The target is the divalent-cation tolerance protein CutA from Hyphomonadaceae.

Target sequence: MTELLLIRVNCPTQELAYRLAEATVDGRLAACANIEGPIRTIYRWEGKLARDEEYVLWLKATEELWPDLETLIIALHPADTPAILAFPIANAPEKFAKWVKGEVSVS

Starting nanobody, numbered sequentially along the chain: QLQLVESGGGLVQAGGSMRLSCAASGFTDDLWVGWHRQAPGKQRELVAKILRTKTEYDDSVKGRFTISRDNTKNTVYLQMNSLKVEDTAVYYCAALELRDGRYYVYWGQGTQVTVSS

Predicted structure:
């Protein structure tokens, strides 16, 4: 394990994805952000099938800063329970891993 | 820099009550503040949050915990009622400050809450 995280956040709008990307990268909680979308989202809500269009924010970050990242994202995300997933990065080239760790800070 | 200091933790019997305080160098109605807890062997989790007058709670504490703010004392409180052994944890406050267009996250050092059966 590299102590790196790949974090995926579902955003209801492109504006939120950009806002979170800028906030996390400028705040040195993430090394970089990628935004994808639109995506189609299908889920059950109140017993019925629902469809939405969303945007996906991907962050490269570290395990150490996860509590800060979660706090910031939850504070800015409009949903009560935002879809935030953190995936441990098993492997990365050493130079890239060092770059990620060097771009983030301990608060 | 915003500094946060938690207090009010300690030992309490199940069914009892306790009030935690998070004192800060300054609060405004725009400051997002959350109470988190971390039980042994578990991940830190958000249990209550406040922004302006809007409060939200984790399902596990709804109806038992109340978060509130007193800006004249620069303090956010967590009133914990009907405490259960499962509430045993180190409790941390966190704040999100927007300063010069950039967000900063601040954490306190934590206060232990132990609920005995």
């Amino acid at each position: 394990m590299t102590e790196l995280l790949l974090i995926r956040v579902n955003c209801p709008t492109q504006e939120l994805a950009y806002r979170l990307a800028e906030a996390t990268v400028d705040g040195r909680l993430a090394a970089c952000a990628n935004i994808e979308g639109p995506i189609r989202t299908i889920y059950r809500w109140e017993g019925k099938l629902a469809r939405d269009e969303e945007y996906v924010l991907w962050l490269k970050a570290t395990e150490e800063l996860w509590p800060d990242l979660e706090t910031l994202i939850i504070a800015l995300h409009p949903a009560d329970t935002p879809a935030i997933l953190a995936f441990p990065i098993a492997n990365a080239p050493e130079k890239f891993a060092k770059w990620v760790k060097g771009e983030v800070s301990v608060s | 820099q915003l500094q946060l200091v938690e207090s009010g933790g300690g030992l309490v019997q199940a069914g009892g009550s306790m009030r935690l305080s998070c004192a800060a160098s300054g609060f405004t109605d725009d400051l997002w503040v959350g109470w988190h807890r971390q039980a042994p062997g578990k991940q830190r989790e958000l249990v209550a949050k406040i922004l302006r007058t809007k409060t939200e709670y984790d399902d596990s504490v709804k109806g038992r915990f109340t978060i509130s703010r007193d800006n004249t004392k620069n303090t956010v409180y967590l009133q914990m009622n009907s405490l259960k052994v499962e509430d045993t944890a180190v409790y941390y406050c966190a704040a999100l400050e927007l300063r010069d267009g950039r967000y900063y996250v601040y954490w306190g050092q934590g206060t232990q809450v132990t609920v005995s059966s």

All structures and changes in binding described here are computational predictions, and none is confirmed by measurement.

## Trial 1: positions 32 and 56

Trp32→Pro/Glu56→Asn is a large predicted loss for binding. In the parent sequence, CDR1 Trp32 rests against the target's helical Thr71 and Ala75, while CDR2 Glu56 lies near the like charge of target Asp80. The variant cannot be placed reliably. Asparagine removes the charge, but proline gives up a broad aromatic surface and constrains the backbone, which may outweigh any relief.

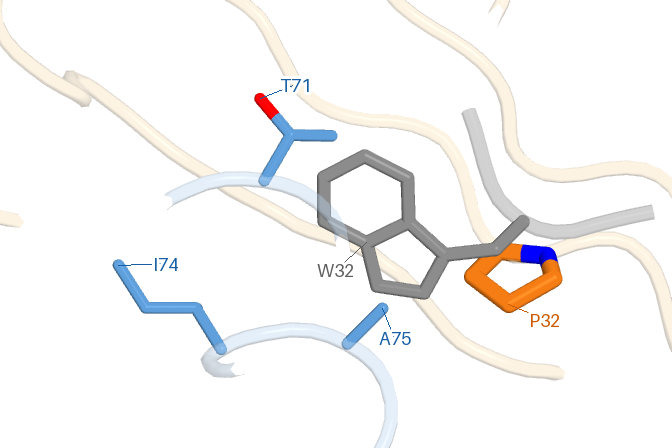
Trp32→Pro is shown beside target Thr71, Ile74 and Ala75, with the old side chain gray, the new one orange and target residues blue. Here and below, any dashes link polar atoms that lie close in one sampled model; the description keeps to bonds found in a majority of the models.

## Trial 2: positions 32 and 105

Engineered into the parent sequence, Trp32→Tyr/Val105→Leu is predicted to loosen binding. Val105, in CDR3, originally sits against target Asp68 and Thr71. Both replacements conserve chemical character, yet no dependable binding geometry emerges. Either the smaller ring or the longer aliphatic chain could be responsible.

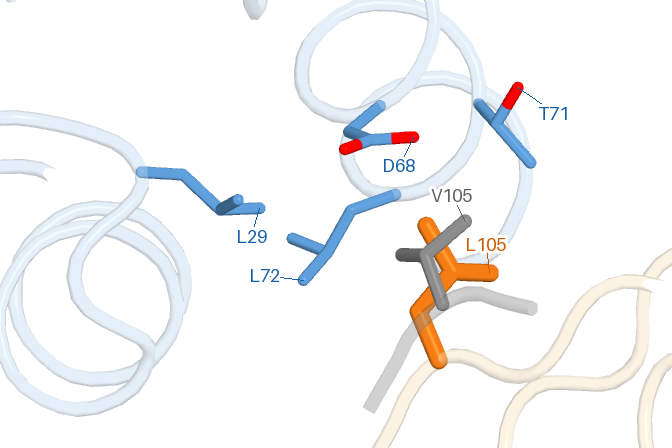
Val105→Leu is shown with target Leu29, Asp68, Thr71 and Leu72.

## Trial 3: positions 56 and 103

With Glu56→Gln/Tyr103→Leu in place, modelled engagement of the target is far worse than with the parent sequence. CDR3 Tyr103 normally covers target Ala23, Leu72 and Leu76 and hydrogen-bonds to target Arg19. Leucine is hydrophobic but has neither ring nor hydroxyl. That is a plausible cost, although the variant's placement is uncertain and Gln56 may contribute.

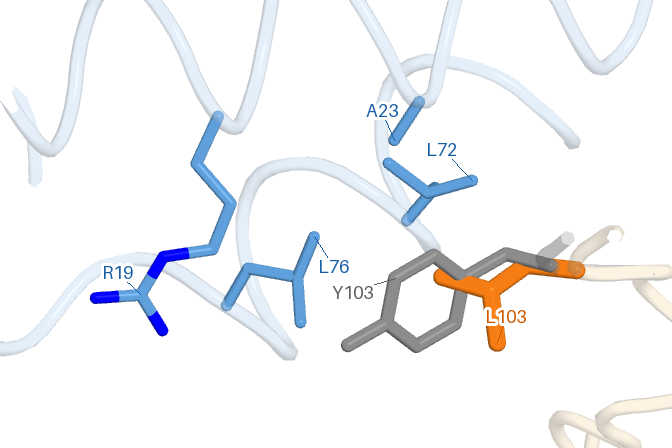
Tyr103→Leu is shown among target Arg19, Ala23, Leu72 and Leu76.

## Trial 4: positions 32 and 102

Trp32→His/Arg102→Tyr is a large computed loss for binding. In the parent sequence, CDR3 Arg102 lies along target Asp26 and Gly27, forming a salt bridge with the aspartate and a hydrogen bond to its backbone. Tyrosine cannot supply the charge, and histidine offers less surface to target Thr71 and Ala75. Both effects may explain why no convincing complex forms.

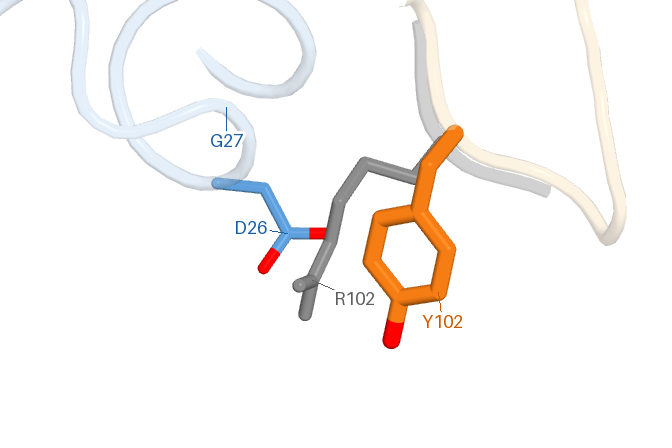
Arg102→Tyr appears beside target Asp26 and Gly27.

## Trial 5: positions 94 and 105

Introducing Ala94→Phe/Val105→Ser greatly loosens predicted binding. CDR3 Ala94 only grazes target Thr71, which binder Val105 also contacts. The variant has no well-defined position on CutA. Phenylalanine may crowd this shared space, while serine gives up valine's nonpolar packing.

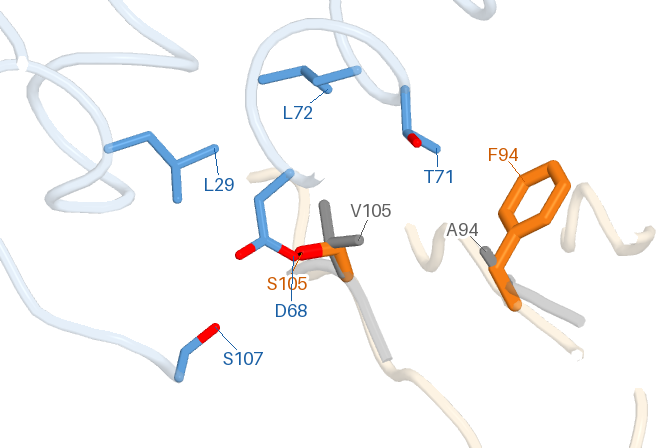
Ala94→Phe/Val105→Ser is shown with target Leu29, Asp68, Thr71 and Leu72.

## Trial 6: positions 101 and 105

With Gly101→His/Val105→Asn in place, the target is expected to be engaged far worse than by the parent sequence. CDR3 Gly101 makes only marginal contact with target Asp26, and the variant's contacts cannot be assigned with confidence. Histidine could restrict the loop, and asparagine puts a polar amide where valine meets the target helix.

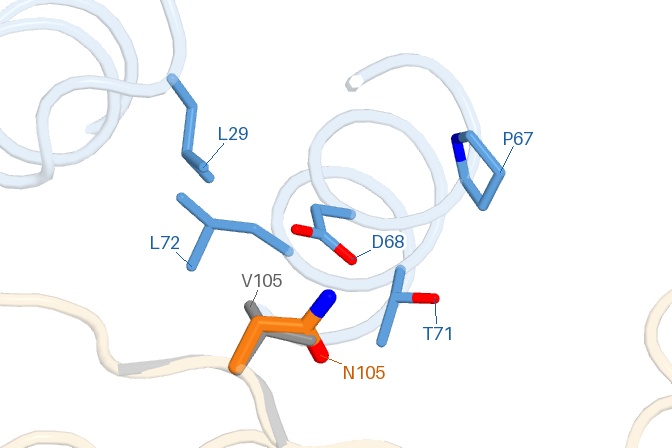
Val105→Asn is laid onto the parent's pose near target Asp68, Thr71 and Leu72.

## Trial 7: positions 32 and 94

Trp32→Arg/Ala94→Leu is a large loss for modelled binding. Both original residues face target Thr71, and their replacement leaves no trustworthy arrangement of the complex. A flexible, charged arginine may substitute poorly for a flat ring, and leucine may be too bulky for position 94.

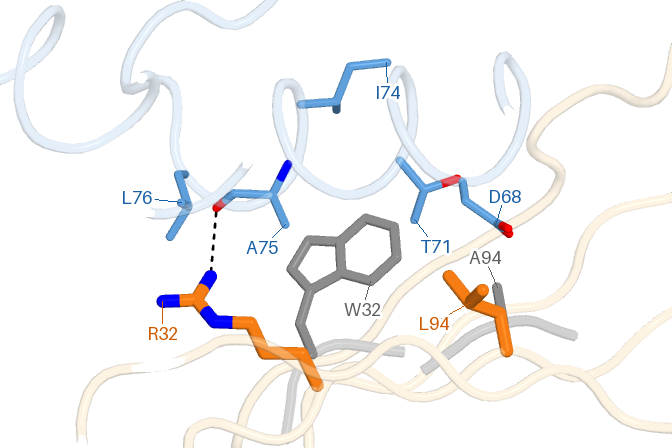
Trp32→Arg/Ala94→Leu appears with target Asp68, Thr71, Ile74 and Ala75.

## Trial 8: positions 96 and 103

Built into the parent sequence, Leu96→Ile/Tyr103→Ala sharply weakens computed binding. Both CDR3 residues originally contact target Leu72. Isoleucine merely moves a branch, whereas alanine removes the ring and its hydrogen bond to target Arg19. The latter seems the likelier cause, but the variant's orientation is unresolved and neither replacement is isolated.

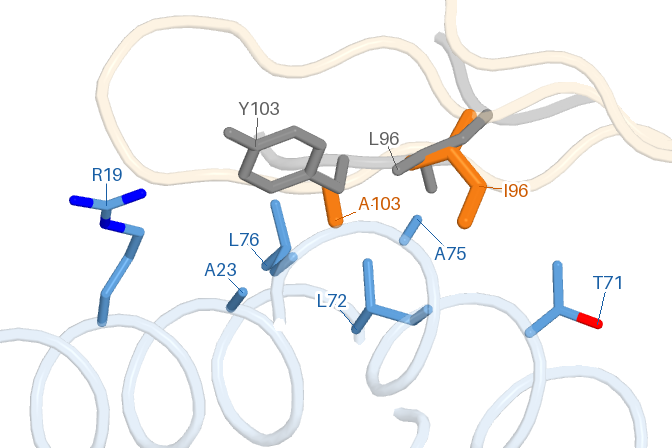
Leu96→Ile/Tyr103→Ala is shown among target Arg19, Ala23, Leu72 and Leu76.

## Trial 9: position 102

With Arg102→His in place, predicted engagement is worse than with the parent sequence. Histidine still hydrogen-bonds to target Asp26, but the salt bridge and the packing along target Asp26 and Gly27 disappear. Binder Glu56 also comes against target Asp80. This single replacement suggests that a hydrogen bond alone cannot stand in for arginine's reach and charge.

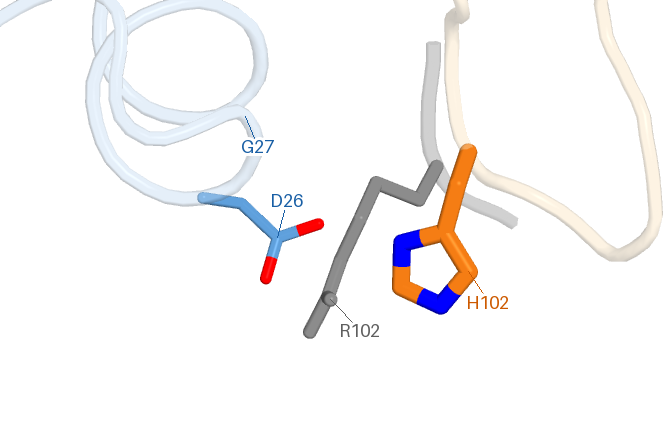
Arg102→His is shown beside target Asp26 and Gly27.

## Trial 10: positions 32 and 56

Trp32→Tyr/Glu56→Ser is a predicted gain for binding, and the variant succeeds the starting design as the parent sequence. Tyr32 keeps contact with target Ala75 but loses Thr71, while the small, neutral Ser56 only brushes target Asp80. Relief of charge repulsion is a reasonable explanation, although the two effects cannot be separated. The acceptance of tyrosine here also casts suspicion on Leu105 in trial 2.

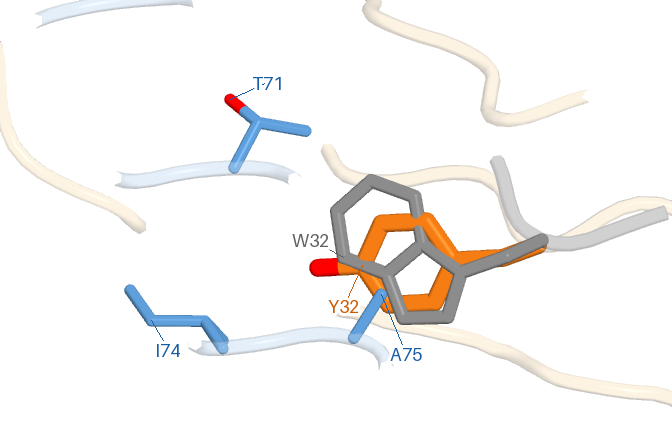
Trp32→Tyr appears with target Thr71, Ile74 and Ala75.

## Trial 11: positions 101 and 105

Engineered into the new parent sequence, Gly101→His/Val105→Ile loosens modelled binding. Ile105 retains valine's contacts with target Asp68 and Thr71, His101 finds no lasting partner, and binder Arg102 loses its contact with target Gly27. Either replacement may have shifted CDR3 enough to unsettle that arginine.

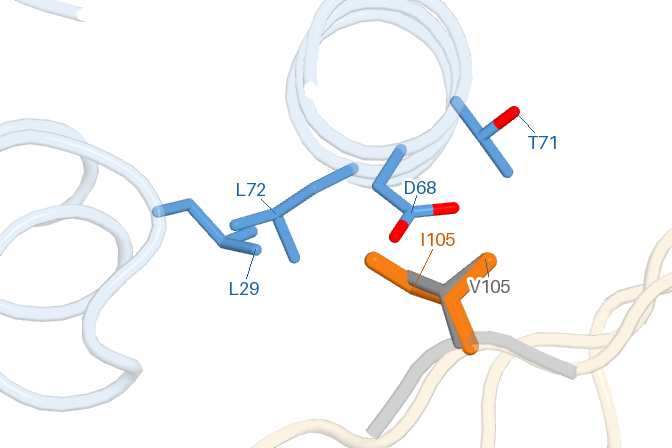
Val105→Ile is shown with target Leu29, Asp68, Thr71 and Leu72.

## Trial 12: positions 56 and 103

With Ser56→Lys/Tyr103→Phe in place, the target is predicted to be engaged less well than by the parent sequence. Lys56 gains a salt bridge to target Asp80. Phe103 keeps the nonpolar contacts but loses the hydrogen bond to target Arg19, and binder Arg102 again leaves target Gly27. The tyrosine hydroxyl may matter more than the new charge pair, though lysine could carry its own cost.

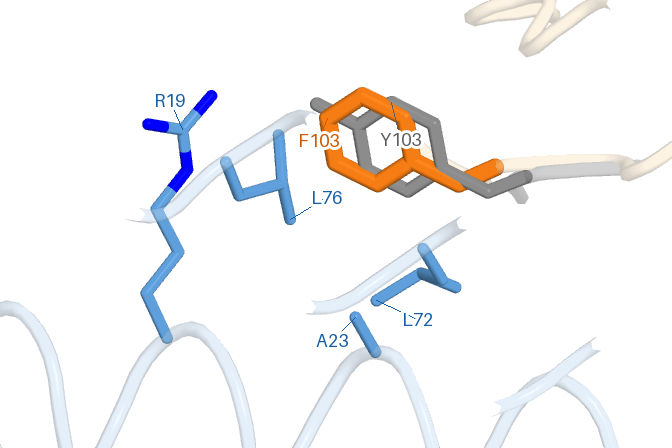
Tyr103→Phe appears among target Arg19, Ala23, Leu72 and Leu76.

## Trial 13: position 51

Leu51→Lys is a computed gain for binding and is carried forward. The CDR2 leucine has no persistent target contact, whereas lysine lies against target Ala75 and hydrogen-bonds to the backbone of target Ile74 and His77. Here a helix gives way to a loop, and exposed carbonyls probably suit its ammonium group. Elsewhere, binder Tyr32 gains contacts with target Thr71 and Ile74, and binder Lys49 hydrogen-bonds to the backbone of target Asp80.

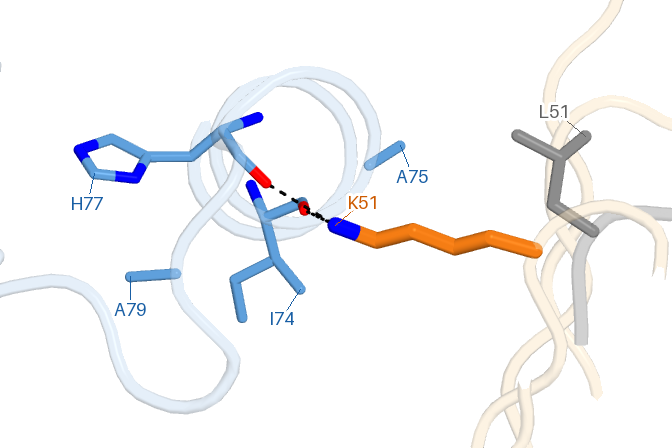
Leu51→Lys is shown with target Ile74, Ala75, His77 and Ala79.

## Trial 14: position 51

Introducing Lys51→Gly into the parent sequence weakens predicted binding. The lysine's contacts vanish and binder Tyr32 withdraws from target Thr71 and Ile74. A new contact between binder Leu96 and target Leu76 does not compensate. Since both leucine and glycine fall short of lysine, the position appears to reward a long hydrogen-bond donor.

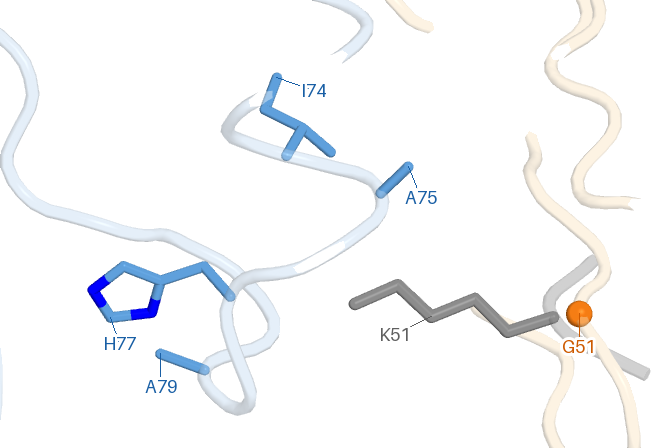
Lys51→Gly appears with target Ile74, Ala75, His77 and Ala79.

## Trial 15: positions 103 and 105

With Tyr103→Trp/Val105→Thr in place, computed engagement is far worse than with the parent sequence. No reliable docking geometry remains. Tryptophan enlarges the ring and removes the hydroxyl near target Arg19, while threonine adds polarity where valine meets target Asp68, Thr71 and Leu72. Either could disturb a closely fitted patch.

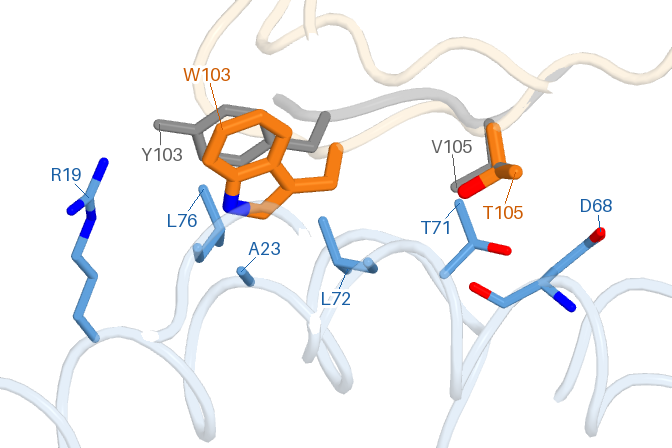
Tyr103→Trp/Val105→Thr is laid onto the parent's pose near target Arg19, Asp68, Thr71 and Leu72.

## Trial 16: positions 29 and 96

Asp29→Leu/Leu96→Ile is a gain for modelled binding, and both replacements enter the parent sequence. Binder position 29, in CDR1, has no stable target contact before or after, and Ile96 meets target Leu72 and Ala75 as leucine does. Further away, target Asp80 gains a salt bridge from binder Lys49 and a hydrogen bond from binder Ser56. A subtle repositioning is possible, but contacts at the replaced sites do not explain the gain.

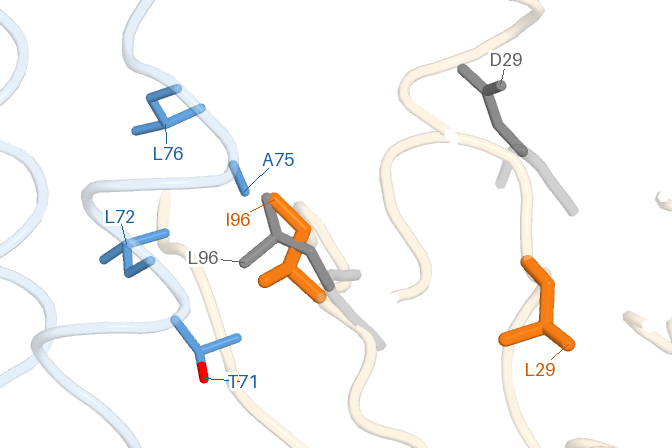
Asp29→Leu/Leu96→Ile is shown with target Thr71, Leu72, Ala75 and Leu76.

## Trial 17: positions 49 and 105

Engineered into the parent sequence, Lys49→Arg/Val105→Lys is predicted to loosen binding greatly. CDR2 Arg49 preserves both polar interactions with target Asp80. Lys105 reaches target Leu29 and forms a salt bridge with target Asp68, but leaves target Thr71, which binder Ile96 now touches. Binder Ser56 and Arg102 lose contacts with target Asp80 and Gly27, respectively. Partly burying a lysine may cost more than its salt bridge returns, although Arg49 could share responsibility.

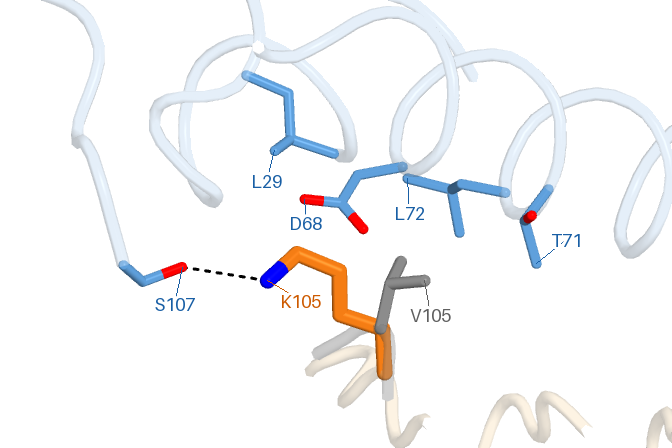
Val105→Lys appears with target Leu29, Asp68, Thr71 and Leu72.

## The final design and the preferences of CutA

The best design comes from trial 16. It carries Asp29→Leu/Trp32→Tyr/Leu51→Lys/Glu56→Ser/Leu96→Ile and is predicted to bind far better than the starting nanobody, with a confidently modelled interface.

Final sequence: QLQLVESGGGLVQAGGSMRLSCAASGFTLDLYVGWHRQAPGKQRELVAKIKRTKTSYDDSVKGRFTISRDNTKNTVYLQMNSLKVEDTAVYYCAAIELRDGRYYVYWGQGTQVTVSS

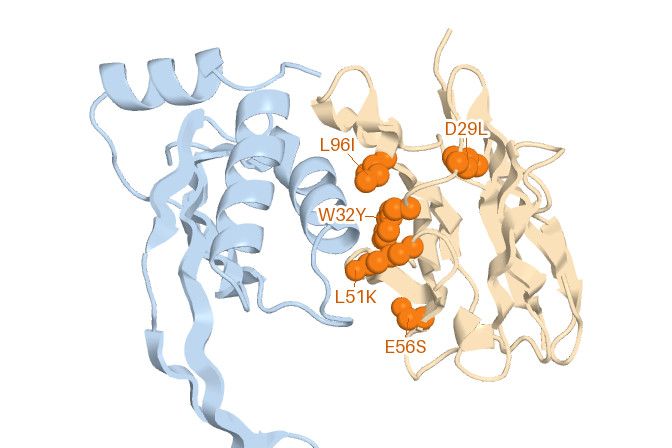
The final complex shows the target in pale blue and the binder in pale orange, with side chains that differ from the start as orange spheres.

The predictions favor closely fitted packing along the target helix from Pro67 to Leu76, supplied by binder Tyr32, Ile96, Tyr103 and Val105 together with the unvaried framework residues Leu46 and Trp107. Position 32 appears to suit a large aromatic residue and position 96 a branched aliphatic one. Tyrosine at 103, combining packing with a hydrogen bond to target Arg19, and compact valine at 105 are preferred to every alternative tried, although those alternatives always come paired with another replacement.

Around this core, the predictions favor long, positively charged side chains: Lys51 for the target backbone at Ile74 and His77, and Arg102 for target Asp26. These two preferences have the most direct support, from single replacements. Target Asp80 is best accommodated by binder Lys49 with a small, neutral Ser56. The same predictions argue against an acidic residue at 56 and, more tentatively, against bulk at 94 or 101. They also discourage trading established contacts for a new salt bridge, since the variants gaining one at 56 or 105 both have weaker computed binding.